User: The starting design is a 94-residue minibinder against Leucine rich repeat containing 23, from Laurasiatheria. How does it sit?

Target: MSDEDDLEDFEPDQDDLEREDDEKETEEWEDDRKEEEDFSEEWMPTPLTEDMMKEGLSLLCKTGSGLAHAYVKLEVKERDLTDIYLLRSYIHLRYVDVSENHLTDLSPLNYLIHLLWLKADGNRLRSAQLNELPYLQIASFAYNQITDTEGISHPRLGSLNLKGNHIRMVTGLDPQKLISLHTLELRGNKLESTMGINLPKLKNLFLGIKDTGPKT

Starting design: MSEEEKEKLEEFVELMSEKIEELVEEFADEDSESDQEYFQKAQQKLFEFVKKHAKDFNVILAFQGGSDGNKEYLRVTIYDEDYNIVKKFRIERP

Folding the sequences together gives this model.
Amino acid sequence: MSDEDDLEDFEPDQDDLEREDDEKETEEWEDDRKEEEDFSEEWMPTPLTEDMMKEGLSLLCKTGSGLAHAYVKLEVKERDLTDIYLLRSYIHLRYVDVSENHLTDLSPLNYLIHLLWLKADGNRLRSAQLNELPYLQIASFAYNQITDTEGISHPRLGSLNLKGNHIRMVTGLDPQKLISLHTLELRGNKLESTMGINLPKLKNLFLGIKDTGPKT
Amino acid sequence: MSEEEKEKLEEFVELMSEKIEELVEEFADEDSESDQEYFQKAQQKLFEFVKKHAKDFNVILAFQGGSDGNKEYLRVTIYDEDYNIVKKFRIERP
């Protein structure tokens, strides 16, 4: 059993750089054309449905004045989701796991101002940007296609996992906003420097040199 | 891992040990620097060193800050690509 990291790296083809059409012979390229077998089942629009919510909701808690109850935990993994627009109305969610889908946009989560814990590993995100979520403490975006660290400004965020992405430079991690971040996982990226990692409470920083930097 | 790769990794670990000793001496005279600034500079220099000297094989570099009694330290761990620990180092402010 090969030891993967704590999280699976399931995007091998992304590391294969599907666009390495730079082969020369043709430059060309590029074919976008490949548009490829685009509509495999993984690419078909598959929105989050009420039935999936019924199956994935758990943990009943009191809300507001204590006279109402709501489910605060959601797990919808491996359902080939392409959007989670429905989540914007589930405002009491505190724990969300939507890992192993095909999501490219997490903006519906901006409505979840009570969110404490988010896992969106193994999707197709190119950014981890979200509006400031005041209570978010743990966020994981491992094994996506994220290329920068902009738009991460959650004041109570203590742990951020960006393992297995395509980050080369850390930018936008503002030490005046990320005042609680103590654990930053960046293994499996293509970091060129640790410049930009200047956070006041950071105690655990994980970096990889796994990808063959070129170089002299 | 091949014997050649194992030998290169052992050589790298020795270079890393020498680099850490060099950094500790270089930083010994920084009087207005906070512990956080000190360890961040060490992290950056070690990352650059590993990137330069470990380019032929896959390693994972981990930095973990800690406190032992009243003294803060930085632990530096080198893992191979299977997450086996190759070597641990500990850096403390003098």

Advisor: Its first strand pairs with a target strand: binder Val59, Leu61, Phe63 and Gly65 make backbone hydrogen bonds to target Ile209, Leu207, Leu205 and Lys203. Its second helix lies alongside, with Gln36 and Gln40 near target Asn198 and Leu199, and Phe47 against target Leu191 through Thr194, Leu207 and Ile209. All structures and outcomes here are computed predictions, with no laboratory measurement.

User: What does N58Y/I60V/L61S/Y83F do to the binder?

Advisor: It is predicted to be deleterious. Originally, binder Asn58 touches target Lys210, Ile60 and Tyr83 rest on target Arg187, and Tyr83 hydrogen-bonds to target Lys163. The variant, which also puts polar serine in the pairing strand, cannot be placed reliably, and no single mutation can be blamed.

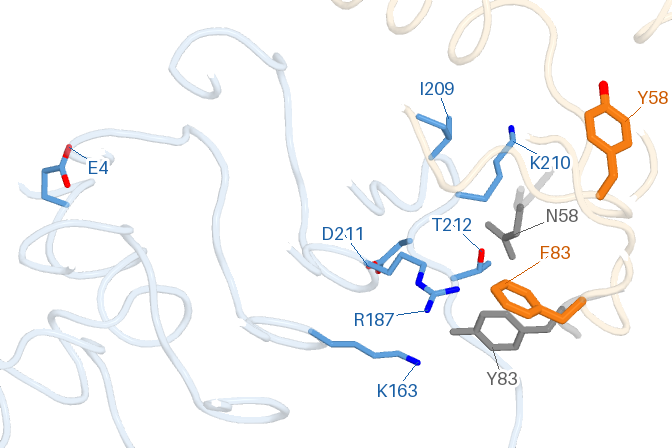
Y83F and N58Y near target Lys163, Arg187 and Lys210, with old side chains gray, new ones orange and target residues blue. Dashes in these pictures mark polar contacts in a single prediction; the description keeps to bonds found in a majority of the models.

User: And Q44N?

Advisor: This is predicted to be neutral. The helix glutamine only grazes target Thr194 and Met195, while asparagine hydrogen-bonds to Thr194, perhaps merely replacing bonds to water. The starting design remains the running best.

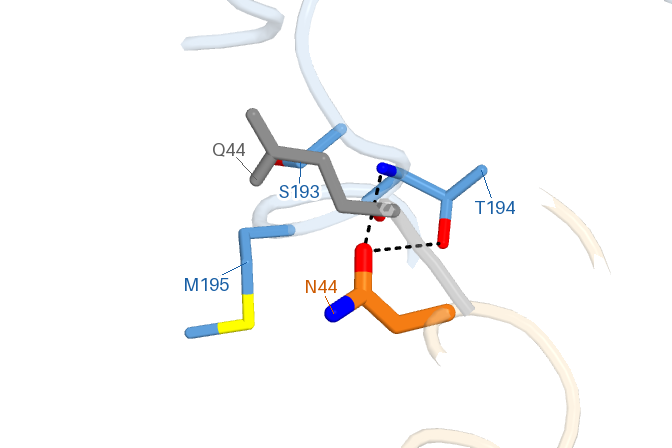
Q44N beside target Ser193, Thr194 and Met195.

User: What about F47T?

Advisor: The modelled interaction gets weaker, and no dependable arrangement emerges. Threonine is probably too small to cover the patch around target Leu191, Leu207 and Ile209 as the ring does.

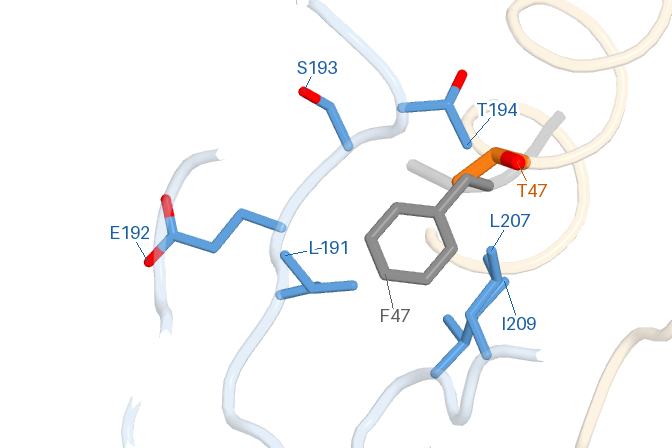
F47T with target Leu191, Leu207 and Ile209.

User: How does Q36R/V59L fare?

Advisor: It is predicted to be beneficial and becomes the running best. Binder Arg36 trades glutamine's bond to the target Leu199 backbone for hydrogen bonding with Asn198 and packing against Asn198 and Pro200. Binder Leu59 keeps valine's contacts with target Ile209. Arginine's reach may help, but neither mutation is tested alone.

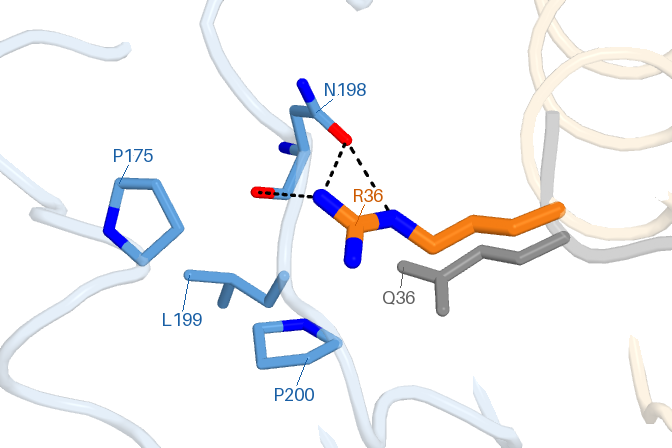
Q36R near target Asn198, Leu199 and Pro200.

User: What happens with K51E?

Advisor: It is predicted to impair binding. In the running best, this helix lysine bonds to the backbone of target Leu191 and Ile209 and forms a salt bridge with Asp211. Glutamate only rests against Ile209, and the binder shifts. Backbone carbonyls and a nearby acid likely favor the positive charge.

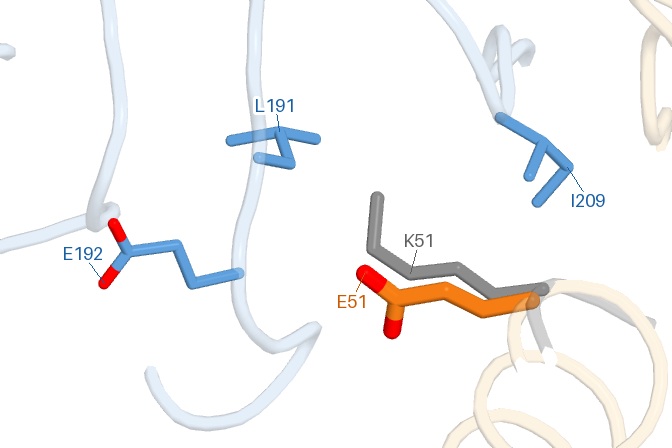
K51E near target Leu191, Glu192 and Ile209, with the old binder overlaid on the new pose.

User: And F63L, in the strand?

Advisor: That is predicted to be harmless, though it is not carried forward. Leucine keeps the backbone bond and packing with target Leu205 but loses Leu207. Binder Gln43 now leans on target Thr194 and Leu205, which may compensate.

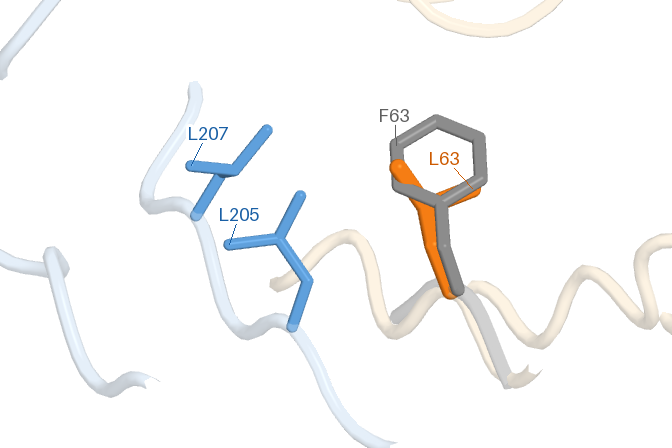
F63L beside target Leu205 and Leu207, with the old binder overlaid on the new pose.

User: What about F47Q/I60E/F63V/Q64W?

Advisor: This variant is predicted to be very harmful, and its placement is uncertain. It replaces both binder rings that touch target Leu207, puts an acid where isoleucine meets target Arg187, and enlarges a scarcely engaged glutamine. Lost hydrophobic packing is a plausible cause.

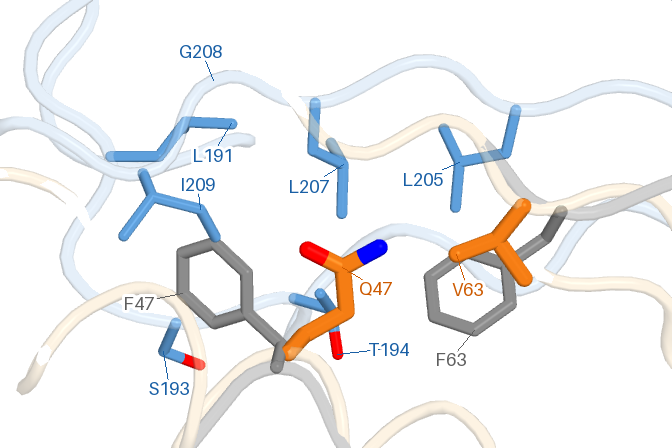
F47Q and F63V near target Leu205, Leu207 and Ile209, with the variant overlaid on the earlier pose.

User: What does L61F do?

Advisor: The modelled interaction gets weaker. Phenylalanine keeps leucine's backbone bond to target Leu207 and its contact with Ile209, and even adds packing against Leu207. The contacts do not explain the decline.

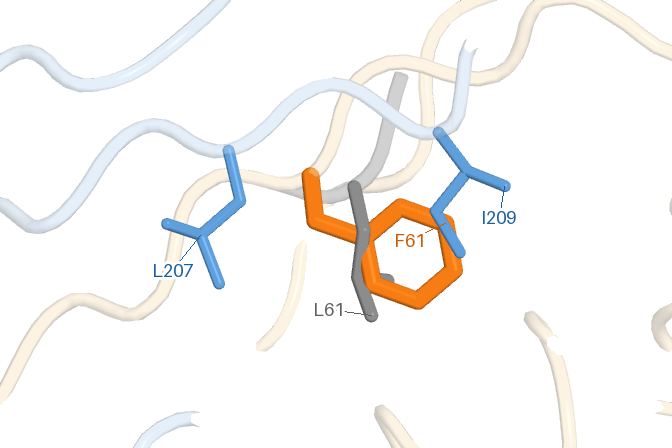
L61F beside target Leu207 and Ile209.

User: And N58D?

Advisor: It is predicted to improve binding and joins the running best. The loop asparagine by now only brushes target Lys210, whereas aspartate packs against it and forms a salt bridge. Since the two side chains are similar in size, the charge is the likely reason.

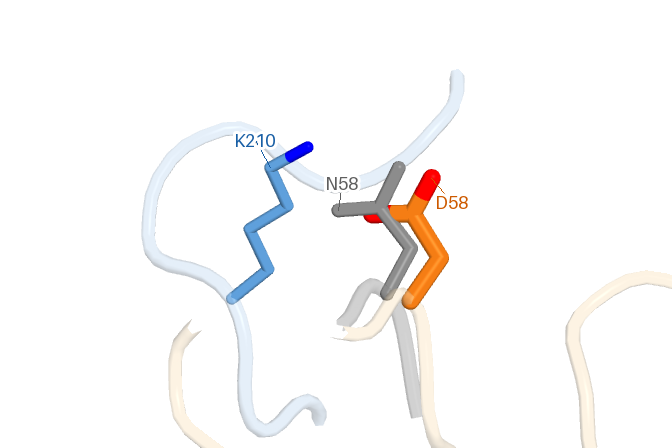
N58D beside target Lys210.

User: How about F47L/D58Q/L61I/F63V?

Advisor: The modelled interaction gets much weaker, with no trustworthy placement. The charge facing target Lys210 is gone, and the side chains facing target Leu205, Leu207 and Ile209 shrink or change shape. Their separate effects are unknown.

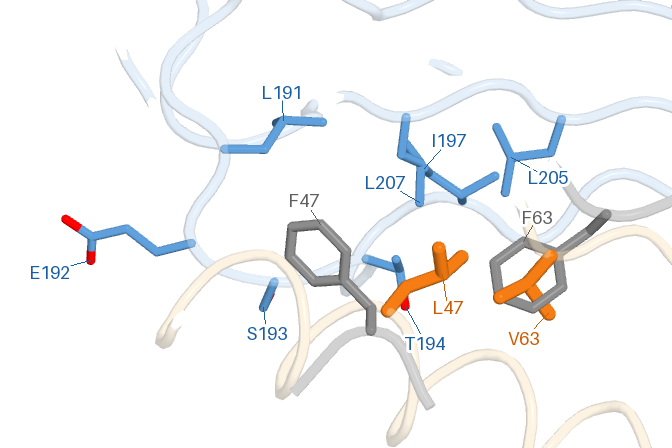
F47L and F63V near target Leu191, Leu205 and Leu207, with the variant overlaid on the earlier pose.

User: What comes of R36K/D56E/L59A/A62L?

Advisor: It is predicted to be strongly deleterious. Binder Lys36 lacks arginine's bond to target Asn198, Glu56 stays peripheral, Ala59 still meets target Ile209, and Leu62 reaches target Asn204 as well as Phe206. Binder Phe47 loses its packing on Ile209, and Lys51 its bond there, so both ends of the interface may loosen.

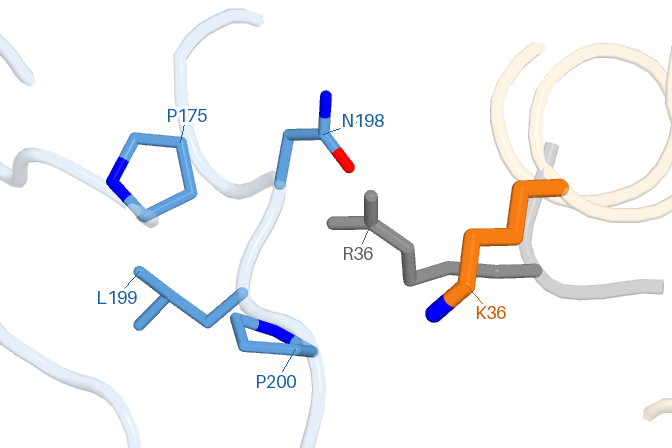
R36K near target Asn198, Leu199 and Pro200.

User: And R36W/G65S?

Advisor: This pair is predicted to be harmful. Tryptophan still bonds to target Asn198 but lies against Leu199 instead of Pro200, and serine adds a bond to the target Leu202 backbone. Binder Lys51 loses its bond to target Ile209, which might outweigh that gain.

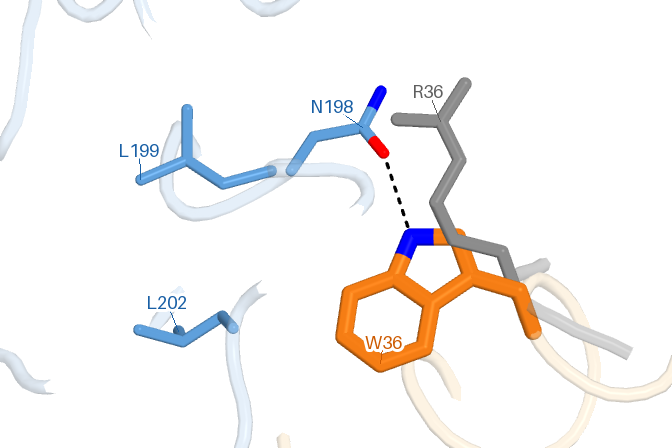
R36W near target Asn198, Leu199 and Leu202, with the old binder overlaid on the new pose.

User: What about R36F/F47V/A62F/Y83V?

Advisor: It is predicted to impair binding greatly, and no reliable complex emerges. The side chains that hydrogen-bond to target Asn198 and Arg187 are replaced, a ring takes alanine's place by target Phe206, and binder Phe47 shrinks. Any of these could contribute.

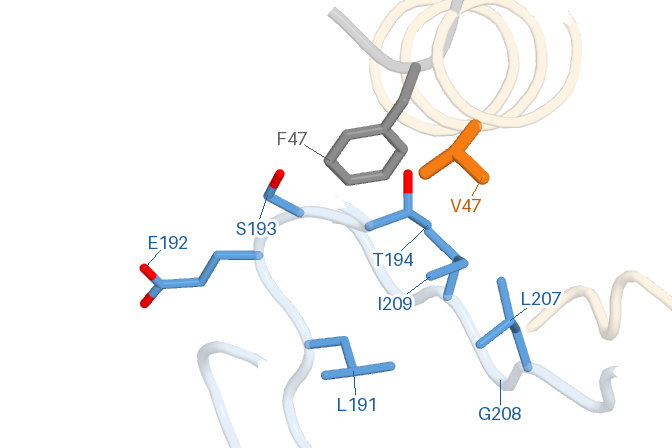
F47V with target Leu191, Leu207 and Ile209.

User: How does F57L/F63I fare?

Advisor: The modelled interaction gets far weaker. Binder position 57 makes little contact either way. Binder Ile63 keeps its backbone bond but no longer packs against target Leu205 or Leu207, and binder Lys51 loses its bond to target Ile209. Branching near the backbone may fit poorly at 63, or Phe57 may support the binder's own fold.

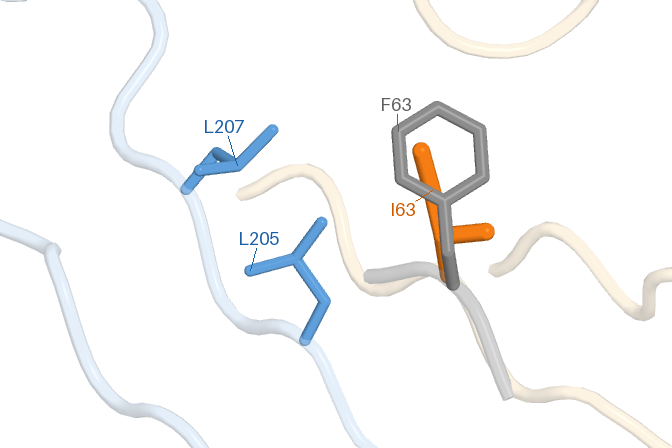
F63I beside target Leu205 and Leu207, with the old binder overlaid on the new pose.

User: And Q43F/Q64N/G65V/Y83M?

Advisor: This variant is predicted to be helpful and becomes the running best. Where glutamine hardly reaches the target, binder Phe43 covers target Thr194, Leu205 and Leu207, though binder Phe63 gives up Leu207. Binder Asn64 gains a hydrogen bond to target Asn204, Val65 adds packing against target Lys203, and Met83 largely releases target Arg187. Binder Arg36 switches to the backbone of target Lys201 and Leu202. Burying the leucines may help, but the credit belongs to the set.

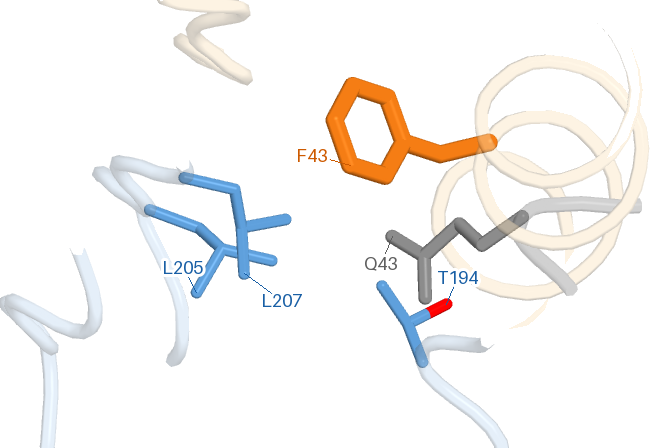
Q43F beside target Thr194, Leu205 and Leu207.

User: What does F43M do?

Advisor: It is predicted to be deleterious. Methionine only skims target Thr194 and Leu205 and misses Leu207, while neighboring helix contacts with target Ser193, Met195 and Leu202 drop away. A broad, rigid ring seems to suit this patch better than a flexible chain.

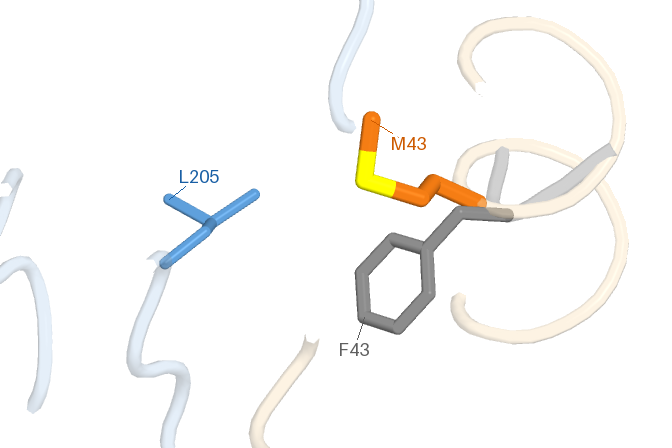
F43M beside target Leu205, with the old binder overlaid on the new pose.

User: Which design is best overall, and what does this target want?

Advisor: The best carries Q36R/Q43F/N58D/V59L/Q64N/G65V/Y83M. Its interface is confidently modelled, and its predicted binding is far better than the starting design's.

Final design: MSEEEKEKLEEFVELMSEKIEELVEEFADEDSESDREYFQKAFQKLFEFVKKHAKDFDLILAFNVGSDGNKEYLRVTIYDEDMNIVKKFRIERP

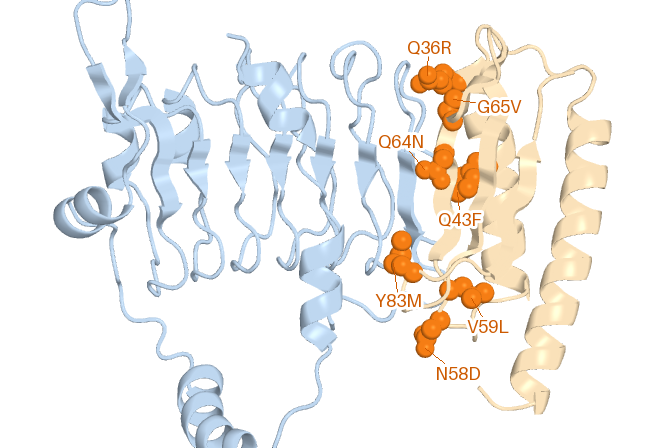
The whole final complex, with the target pale blue, the binder pale orange and side chains that differ from the start as orange spheres.

The predictions favor backbone pairing from binder positions 59, 61, 63 and 65 along target Lys203 to Ile209, with a helix covering the adjacent hydrophobic surface through Phe43 and Phe47. Leucine is preferred to phenylalanine at 61, while 63 accepts either, at least before Phe43 is added.

Around that core, they favor complementary charge: binder Asp58 facing target Lys210, and Lys51 reaching the target backbone. Binder Arg36, Leu59, Asn64 and Val65 also make contacts, but their support comes only from combined mutations.

The predictions argue against an acid at 51 and against giving up the rings at 43 or 47. Valine or isoleucine at 63 also looks best avoided, although each appears only alongside other mutations.